Editing an antibody Fv against a DUF4333 protein

The target is a DUF4333 domain-containing protein from Mycobacteroides abscessus, possibly a single domain of it: MRTLPKEQAEMLAKQRIEDATGTKFDSLVCNGPLDAIVGATQRCVLIANGEKAGVTLTTTKIEGDKINFDAEVDDHRLPG

The starting Fv, numbered sequentially along each chain, with its residues marked VH or VL to distinguish them from the target's: VH: EVQLQQSGPELVKPGASVKMSCKASGYTSTNFSMHWVKQKPGQGLEWIGYIFFDDGSTKYNEKFKGKATLTSDKSSSTAYMELSSLTSEDSAVYYCARFTDEGYWGQGTLVTVSA VL: DIVMTQSPATLSVTPGDRVSLSCRASQSFYFFVHWYRQKSHESPRLLIKYASELASGIPSRFSGSGSGSDFTLSINSVEPEDVGVYYCQNNLISTSTFGSGTKLEIK

The two are predicted to dock like this:
């Protein structure tokens, strides 16, 4: 099964969120790769200054070798 | 130097549509987002949504779904917003903005909806 | 969705006063909170980023602080050029929300 590997998903999602929000944060750690299937999801955790938020990646489009995805940050903090 | 140049003011009739532009200059990459913000006369700022130039993906404030349509031209680094089915409630200044740590904003496009 | 509540709505002051503008978020991540000033007939200008860091070119009389859901913009000694409307912003990728604004006026 074709995927966006875990480390690549983390790097690209971090860049996308930082650009869209204007915010540099400490880390983004995903539970695994993102499948190259439209509608597939992956859960990740963003950490900024000791605060945690959940992030969901969703595969939106596949254009040749490029896997397009969307990133959505939860509207509430995670415990911790 | 980064600059955001918006298209000129629009005077339009109720029920019509209007499409405005925001050209970004001073970037060497198209891998960035453009946000849009509404401000009615004498009122506050209201986020409409954004478009990401790389893949054309968008997010909208729920209030503006069906009202605003965001598109882009990656080769010219130009973002567009179209407002449909205009009413007097759509009369406002519309800004494009980069929500980066440098905080670049366009000069605004005035839309006046008048019978 | 995040709600940003600003107070007071209007603040009338004398030059030289120390002032504080309040912003409360229904949910906040410290690094997603920013402050803007909009002078009459101008585009908003970024003043404070990440709740507390001065944006480039902003005078040191401005400062920001906050924790949890409560954020404050302070002006140590107000100058006449500080007249305008101040907005706080919570900027998550899937949503961005501005407060209703605080109008700062002299006298």
């Amino acid at each position: 099964m074709r995927t966006l590997p875990k480390e690549q998903a983390e790097m690209l999602a971090k860049q996308r969120i930082e650009d869209a929000t204007g915010t540099k944060f400490d880390s983004l750690v995903c539970n695994g790769p993102l499948d190259a299937i439209v509608g597939a999801t992956q859960r990740c955790v963003l950490i900024a200054n000791g605060e945690k938020a959940g992030v969901t990646l969703t595969t939106t489009k596949i254009e040749g070798d490029k896997i397009n995805f969307d990133a959505e940050v939860d509207d509430h903090r995670l415990p911790g | 130097e980064v600059q955001l140049q918006q298209s000129g003011p629009e005077l339009v009739k109720p029920g019509a549509s209007v499409k405005m532009s925001c050209k970004a200059s001073g970037y060497t990459s198209t891998n960035f987002s453009m946000h849009w913000v509404k401000q009615k006369p004498g009122q506050g700022l209201e986020w409409i949504g954004y478009i990401f130039f790389d893949d054309g993906s968008t997010k909208y404030n729920e209030k503006f779904k069906g009202k605003a349509t965001l598109t882009s031209d990656k080769s010219s680094s130009t973002a567009y917003m179209e407002l449909s089915s205009l009413t007097s409630e759509d009369s406002a200044v519309y800004y494009c903005a980069r929500f980066t740590d440098e905080g670049y904003w366009g000069q605004g496009t005035l839309v006046t909806v008048s019978a | 969705d995040i709600v940003m509540t600003q107070s007071p709505a209007t603040l009338s002051v004398t030059p030289g006063d120390r002032v504080s503008l309040s912003c409360r978020a229904s949910q906040s991540f410290y690094f997603f909170v920013h402050w803007y000033r909009q002078k009459s007939h101008e585009s908003p200008r970024l003043l404070i980023k990440y709740a507390s860091e001065l944006a480039s070119g902003i005078p040191s009389r401005f400062s920001g602080s906050g924790s949890g859901s409560d954020f404050t913009l302070s002006i140590n000694s107000v100058e006449p050029e500080d007249v305008g409307v101040y907005y706080c912003q919570n900027n998550l990728i899937s949503t961005s929300t501005f407060g209703s604004g605080t109008k700062l006026e002299i006298k």

All structures and changes in binding described here come from computation, and none has been measured.

1. Q: What do VH Ser33→Asn in CDR-H1 and VH Phe52→Tyr in CDR-H2 do together? A: The pair is predicted to be damaging, so the starting design remains the incumbent, the best so far. VH Ser33 hydrogen-bonds to the target's helical Asp19 through both backbone and side chain. Asn keeps only the backbone bond and leans on Ala20. Tyr packs against Arg16 as Phe did, but VH Asp55 loses its salt bridge to that arginine.

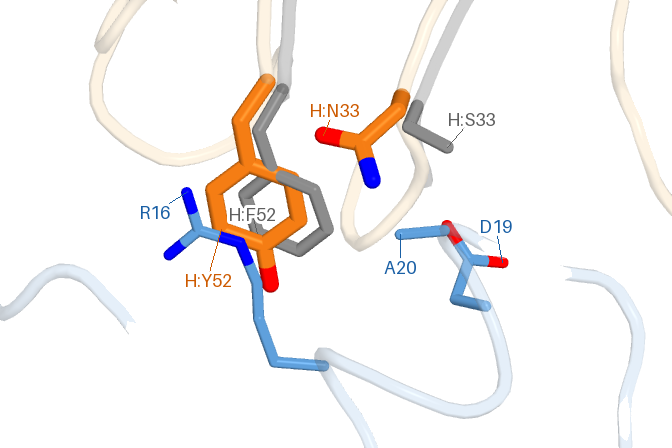
VH Ser33→Asn and VH Phe52→Tyr near Arg16, Asp19 and Ala20, with old side chains gray, new ones orange and target residues blue. The close-ups each come from a single predicted structure, whose polar contacts are dashed; only those that persist from model to model count as bonds in the text.

2. Q: How does the Fv fare with VL Phe31→Tyr in CDR-L1 and VL Asn91→Asp in CDR-L3? A: Severe damage is predicted. In the incumbent, VL Phe31 lies against Thr23, Ala48 and Asn49, while VL Asn91 hydrogen-bonds to the backbone of Thr21. The variant cannot be placed reliably on the target, and this pairing does not show which edit is responsible.

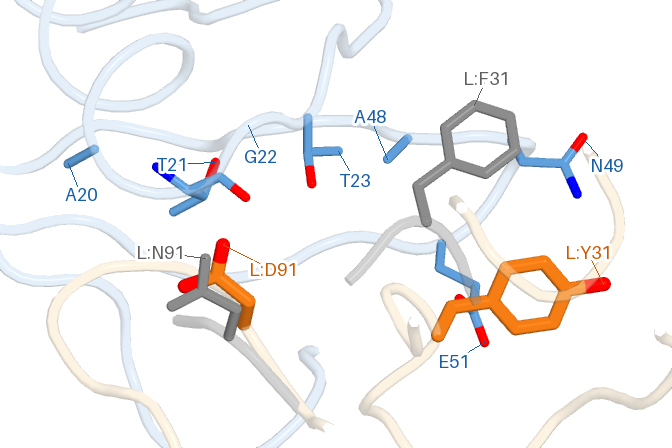
VL Phe31→Tyr and VL Asn91→Asp, overlaid on the incumbent's pose near Thr21, Thr23, Ala48 and Asn49.

3. Q: What follows from VL Phe32→Trp in CDR-L1? A: The edit is predicted to be tolerated, with no real gain, and is not kept. Phe touches Thr21, Thr23 and Leu46, whereas the larger Trp retains only Thr23. New packing elsewhere, including VL Ile93 against Thr21, may compensate.

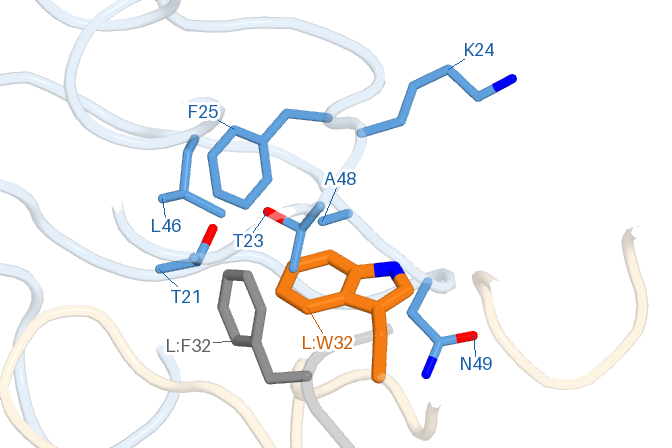
VL Phe32→Trp beside Thr21, Thr23 and Leu46.

4. Q: What is the effect of VH Asp55→Arg in CDR-H2? A: This charge reversal is predicted to be damaging. Asp forms a salt bridge with the target's Arg16, and the edit puts a positive charge beside it instead. VH Ser57 also loses its hydrogen bond to Arg16. Repulsion and lost pairing probably outweigh the packing between the two arginines.

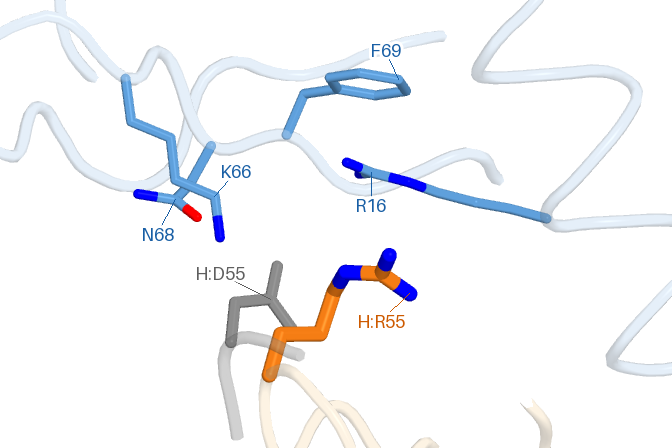
VH Asp55→Arg with Arg16 and Lys66.

5. Q: What about VH Ser57→Arg in CDR-H2 with VL Phe29→Tyr in CDR-L1? A: Together they are predicted to be damaging. VH Arg57 reaches Thr60, but replaces a hydrogen bond to Arg16 with a nearby like charge, and VH Asp54 switches its salt bridge from Lys66 to Arg16. VL Tyr29 keeps His76 and Arg77, leaves Ala53 and bonds to the Asp75 backbone. The added positive charge is a plausible culprit, though it is not isolated.

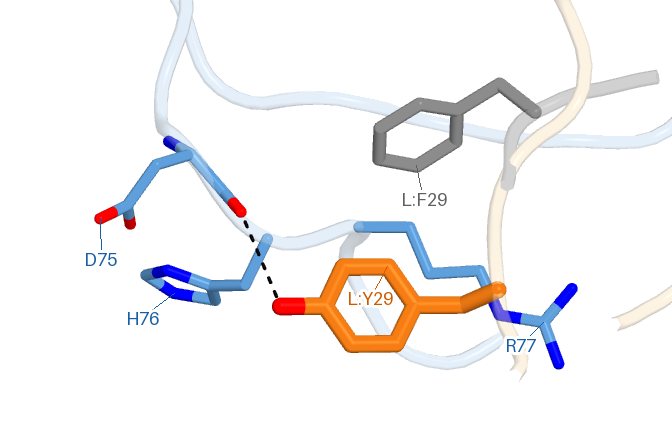
VL Phe29→Tyr near Asp75, His76 and Arg77, with the incumbent overlaid on the new pose.

6. Q: How does VH Asp55→Ser combine with VL Gln27→Trp in CDR-L1? A: The prediction is that the combination is damaging. VL Trp27 adds Ala53 and Arg77 to the Asp75 and His76 contacts of Gln, but partly takes over surface that VL Phe29 covered. VH Ser55 makes no lasting contact. As in variant 4, the salt bridge to Arg16 is gone, which suggests that the acid matters.

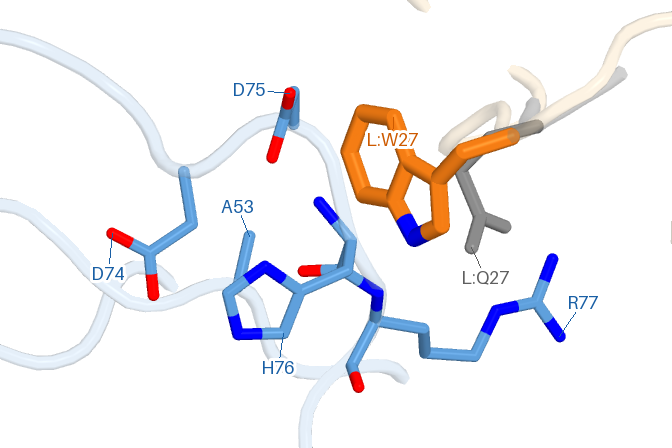
VL Gln27→Trp among Ala53, Asp75, His76 and Arg77.

7. Q: What does VH Ser33→Asn do alone? A: By itself it is predicted to be damaging. The side-chain bond to Asp19 disappears again, along with the salt bridge from VH Asp55 to Arg16. This edit could therefore account for the result of variant 1. A short hydroxyl side chain seems to fit against the helix better than a longer amide.

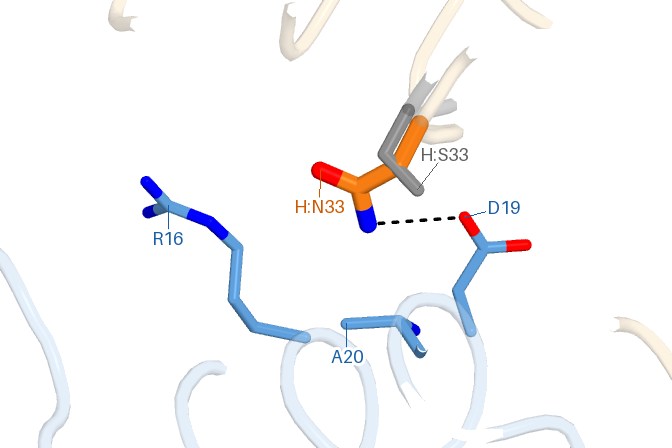
VH Ser33→Asn beside Arg16, Asp19 and Ala20.

8. Q: And VH Phe32→Tyr, in CDR-H1? A: The added hydroxyl is predicted to be damaging. Phe only grazes Asp19, and Tyr packs against it. However, VH Arg98 loses its salt bridge to Asp19 and VH Phe99 its backbone bond to Gly22. The closer packing may come at the expense of these more useful polar contacts.

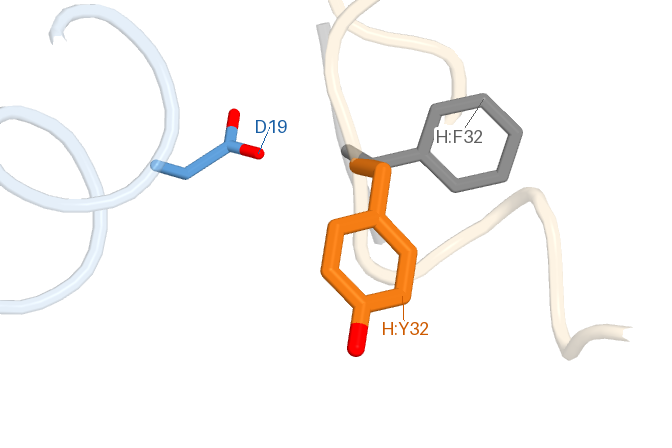
VH Phe32→Tyr next to Asp19.

9. Q: What comes of VH Thr100→Leu in CDR-H3 with VL Phe32→Asp? A: This variant is predicted to be severely damaging, and no dependable binding pose emerges. VH Thr100 only skims Gly22, but VL Phe32 covers Thr21, Thr23 and Leu46. Putting a charge on that uncharged patch is the likelier cause, especially since Trp was tolerated there, but neither edit is tested alone.

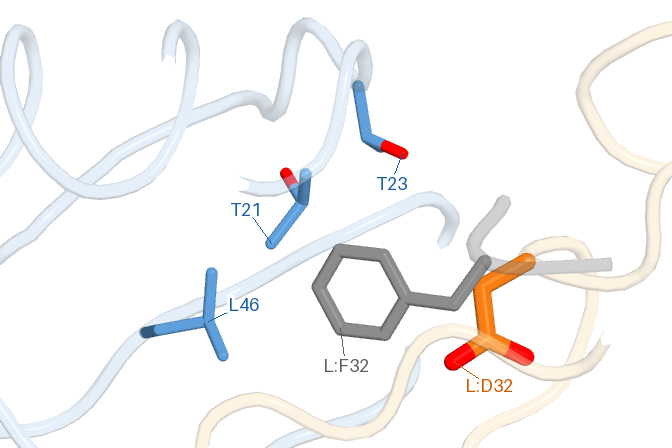
VL Phe32→Asp, overlaid on the incumbent's pose near Thr21, Thr23 and Leu46.

10. Q: How does the design respond to VL Phe29→Asp? A: The edit is predicted to be tolerated, and the incumbent stays. The ring's packing with Ala53, His76 and Arg77 gives way to glancing contact with Glu51 and Arg77. That so little changes overall suggests the ring is dispensable here.

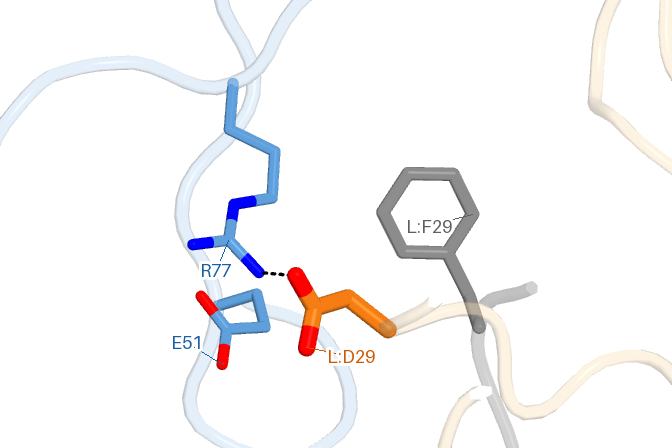
VL Phe29→Asp near Glu51 and Arg77, with the incumbent overlaid on the new pose.

11. Q: What does VL Asn91→Asp do alone? A: It is predicted to be severely damaging, enough to explain variant 2 without VL Phe31→Tyr. Again no trustworthy pose is found. Asn can donate a hydrogen bond to the Thr21 backbone. Asp is similar in size but has no side-chain donor, and probably sets a negative charge against a carbonyl oxygen.

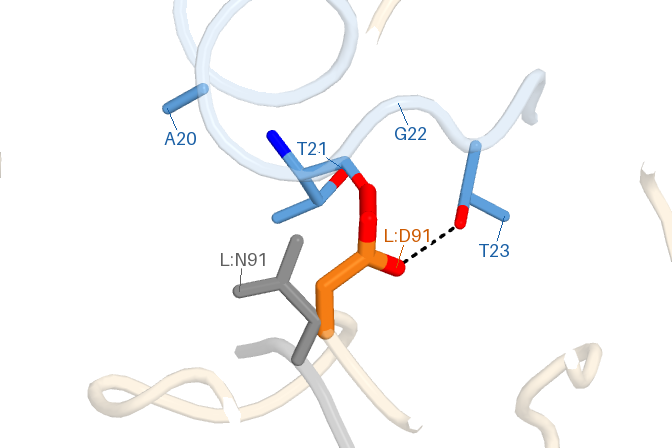
VL Asn91→Asp beside Ala20, Thr21, Gly22 and Thr23.

12. Q: What happens with VH Tyr50→Phe in CDR-H2 and VL Phe29→Arg? A: The pair is predicted to be tolerated but brings no advantage, and is set aside. VH position 50 goes from brushing Asp70 to packing on Ala20. VL Arg29 gives up the ring's contacts and bonds to the Asp75 backbone. With both Asp and Arg accommodated, this position looks permissive.

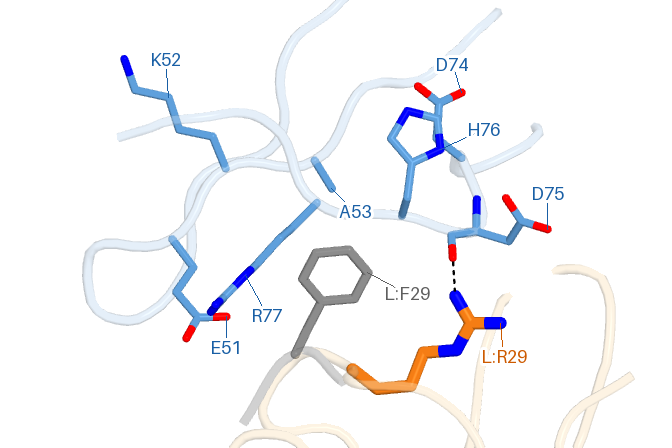
VL Phe29→Arg near Ala53, Asp75, His76 and Arg77.

13. Q: What is the result of VH Thr100→Gln with VL Thr95→Arg in CDR-L3? A: The pair is predicted to be advantageous and becomes the incumbent. VH Gln100 packs against Asp19, where Thr had only skimmed Gly22. VL Arg95 just reaches Asp75, whereas Thr had no steady partner. Longer reach and a positive charge near an acidic stretch may both help, despite the loss of VH Phe99's backbone bond to Gly22. Neither edit can be credited separately.

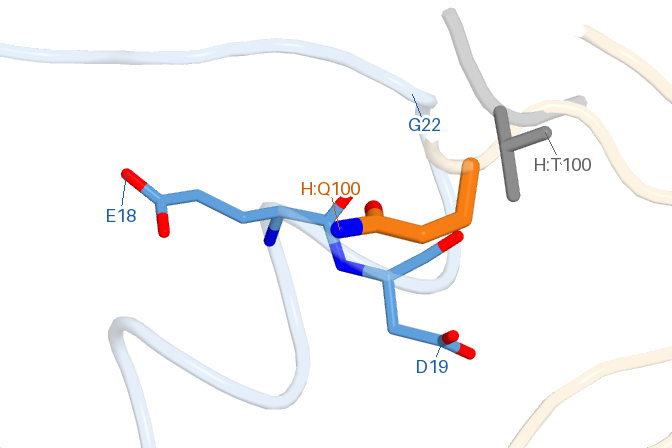
VH Thr100→Gln near Glu18, Asp19 and Gly22.

14. Q: On this background, what does VH Phe99→Tyr in CDR-H3 do? A: The edit is predicted to be advantageous and joins the incumbent. Phe makes only light contact with Ala20, Thr21 and Gly22, while Tyr packs against Thr21. VL His34 also gains a hydrogen bond to Thr23. No bond from the new hydroxyl to the target appears, so the benefit may lie in a snugger fit at the helix end.

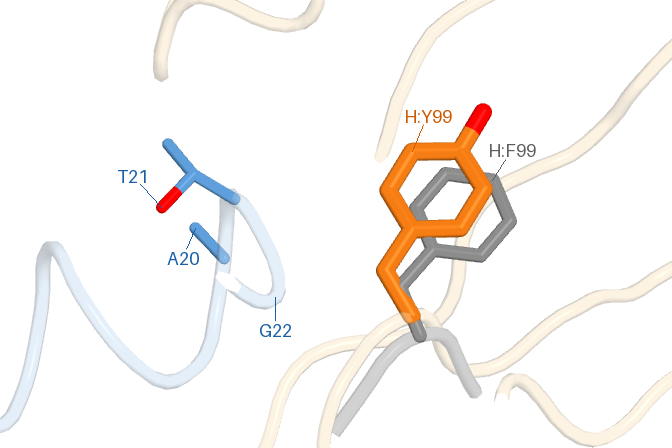
VH Phe99→Tyr beside Ala20, Thr21 and Gly22.

15. Q: How do VH Phe32→Asp and VH Ser57→Phe fare? A: They are predicted to be damaging, and neither is kept. VH Asp32 sits near the like charge of Asp19. VH Phe57 packs against Arg16 and Asp70 but cannot make the serine's hydrogen bond to Arg16. Either change could explain the setback.

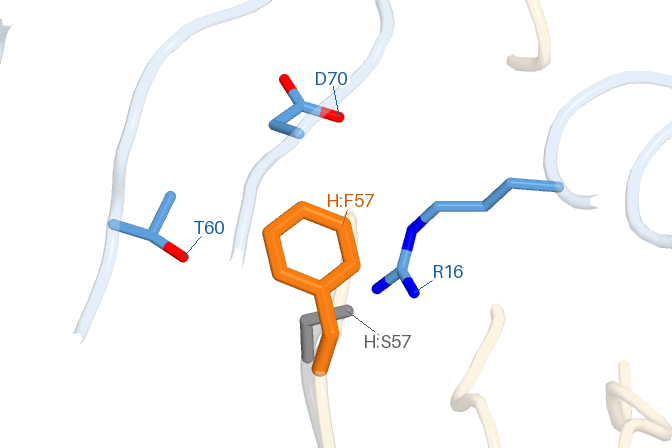
VH Ser57→Phe with Arg16, Thr60 and Asp70.

16. Q: What about VH Ser33→Phe together with the reversion VH Tyr99→Phe? A: The predicted effect is severely damaging. VH Phe33 touches Arg16, Asp19 and Ala20, but both hydrogen bonds to Asp19 vanish, as do the polar links from VH Asp55 and VH Ser57 to Arg16. VH Phe99 returns to light contact. The reversion undoes a known predicted gain, and the bulky ring at position 33 probably adds to the cost.

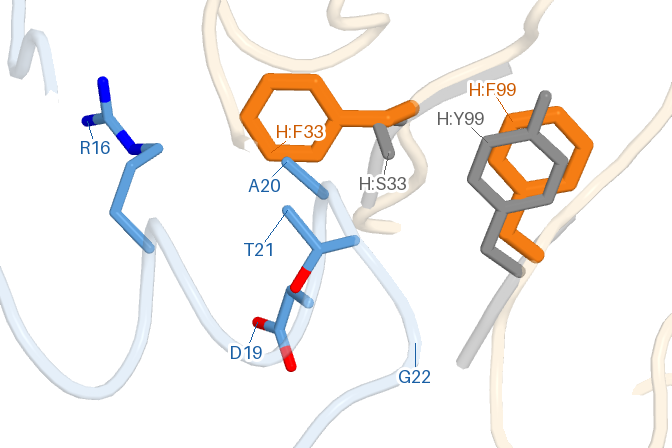
VH Ser33→Phe and VH Tyr99→Phe along Arg16, Asp19, Ala20, Thr21 and Gly22.

17. Q: What does VH Ser33→Pro do? A: Proline is predicted to be damaging. With neither a hydroxyl nor a backbone NH, it loses both bonds to Asp19 and simply rests on Ala20. The pose shifts, and the salt bridges from VH Arg98 to Asp19 and VH Asp54 to Lys66 break. Serine's bonds appear to help position the Fv on the helix.

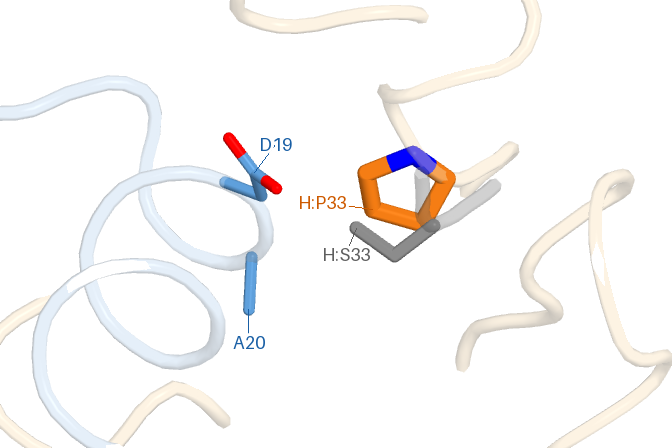
VH Ser33→Pro near Asp19 and Ala20.

18. Q: What follows from VL Tyr30→Arg in CDR-L1 with VL Ile93→Gly in CDR-L3? A: This pair is predicted to be advantageous and is carried forward. VL Arg30 only grazes Glu51, against which Tyr had packed. VL Gly93 gives up packing with Arg16, Ile17, Ala71, Glu72 and Val73, but forms a backbone-to-backbone hydrogen bond with Asp74. Removing the side chain may let the loop approach more closely, although the two edits are not separated.

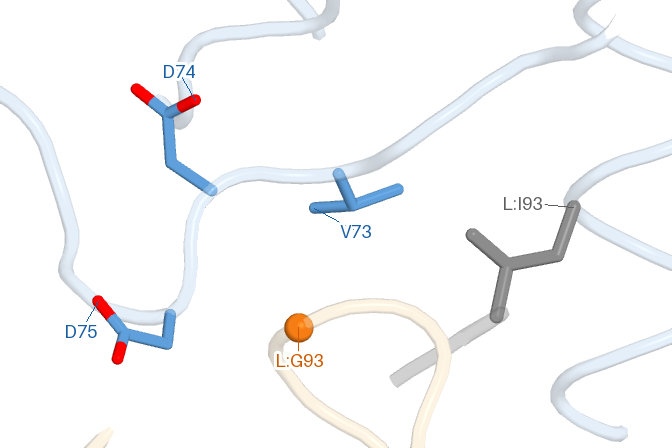
VL Ile93→Gly near Val73, Asp74 and Asp75, with the previous incumbent overlaid on the new pose.

The best design overall is variant 18, which carries VH Phe99→Tyr, VH Thr100→Gln, VL Tyr30→Arg, VL Ile93→Gly and VL Thr95→Arg. It is predicted to bind far better than the start, with a confidently modelled interface.

Its sequence is: VH: EVQLQQSGPELVKPGASVKMSCKASGYTSTNFSMHWVKQKPGQGLEWIGYIFFDDGSTKYNEKFKGKATLTSDKSSSTAYMELSSLTSEDSAVYYCARYQDEGYWGQGTLVTVSA VL: DIVMTQSPATLSVTPGDRVSLSCRASQSFRFFVHWYRQKSHESPRLLIKYASELASGIPSRFSGSGSGSDFTLSINSVEPEDVGVYYCQNNLGSRSTFGSGTKLEIK

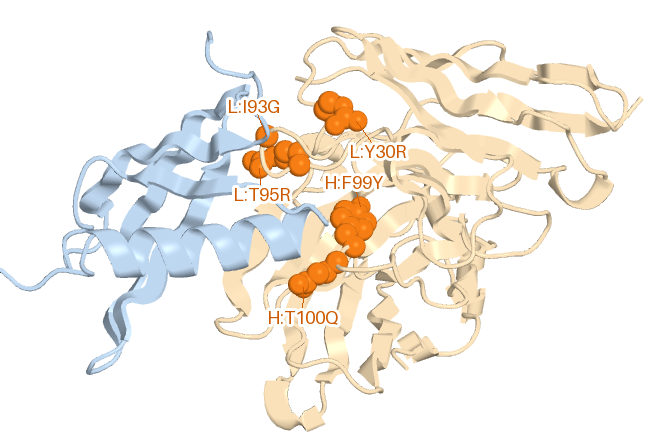
The final complex, with the target pale blue, the binder pale orange and the side chains that differ from the start as orange spheres.

What the predictions favor is precise polar pairing along the target's helix from Arg16 to Thr21. Asp19 is best met by the small serine at VH 33, alongside a salt bridge from VH Arg98. Arg16 pairs with an acid at VH 55 and a hydroxyl at VH 57. At Thr21, the models favor a neutral hydrogen-bond donor at VL 91 and tyrosine at VH 99, with an aromatic ring at VL 32 over the neighboring Thr23 patch.

The target's acidic stretch from Asp70 to Asp75 appears to suit positive side chains and close backbone contact. In the final model, VH Lys59 and VL Arg95 form salt bridges with Glu72, and VL Gly93 bonds to Asp74. Those two VL edits, like VH Gln100 and VL Arg30, were only tested in pairs. VL position 29 accepts quite different side chains.

The predictions argue against an acid at VL 91 and probably at VL 32, like charges beside Arg16 or Asp19, and Asn, Phe or Pro at VH 33. Extra packing is generally a poor trade here when it costs the hydrogen bonds and salt bridges to Arg16 and Asp19.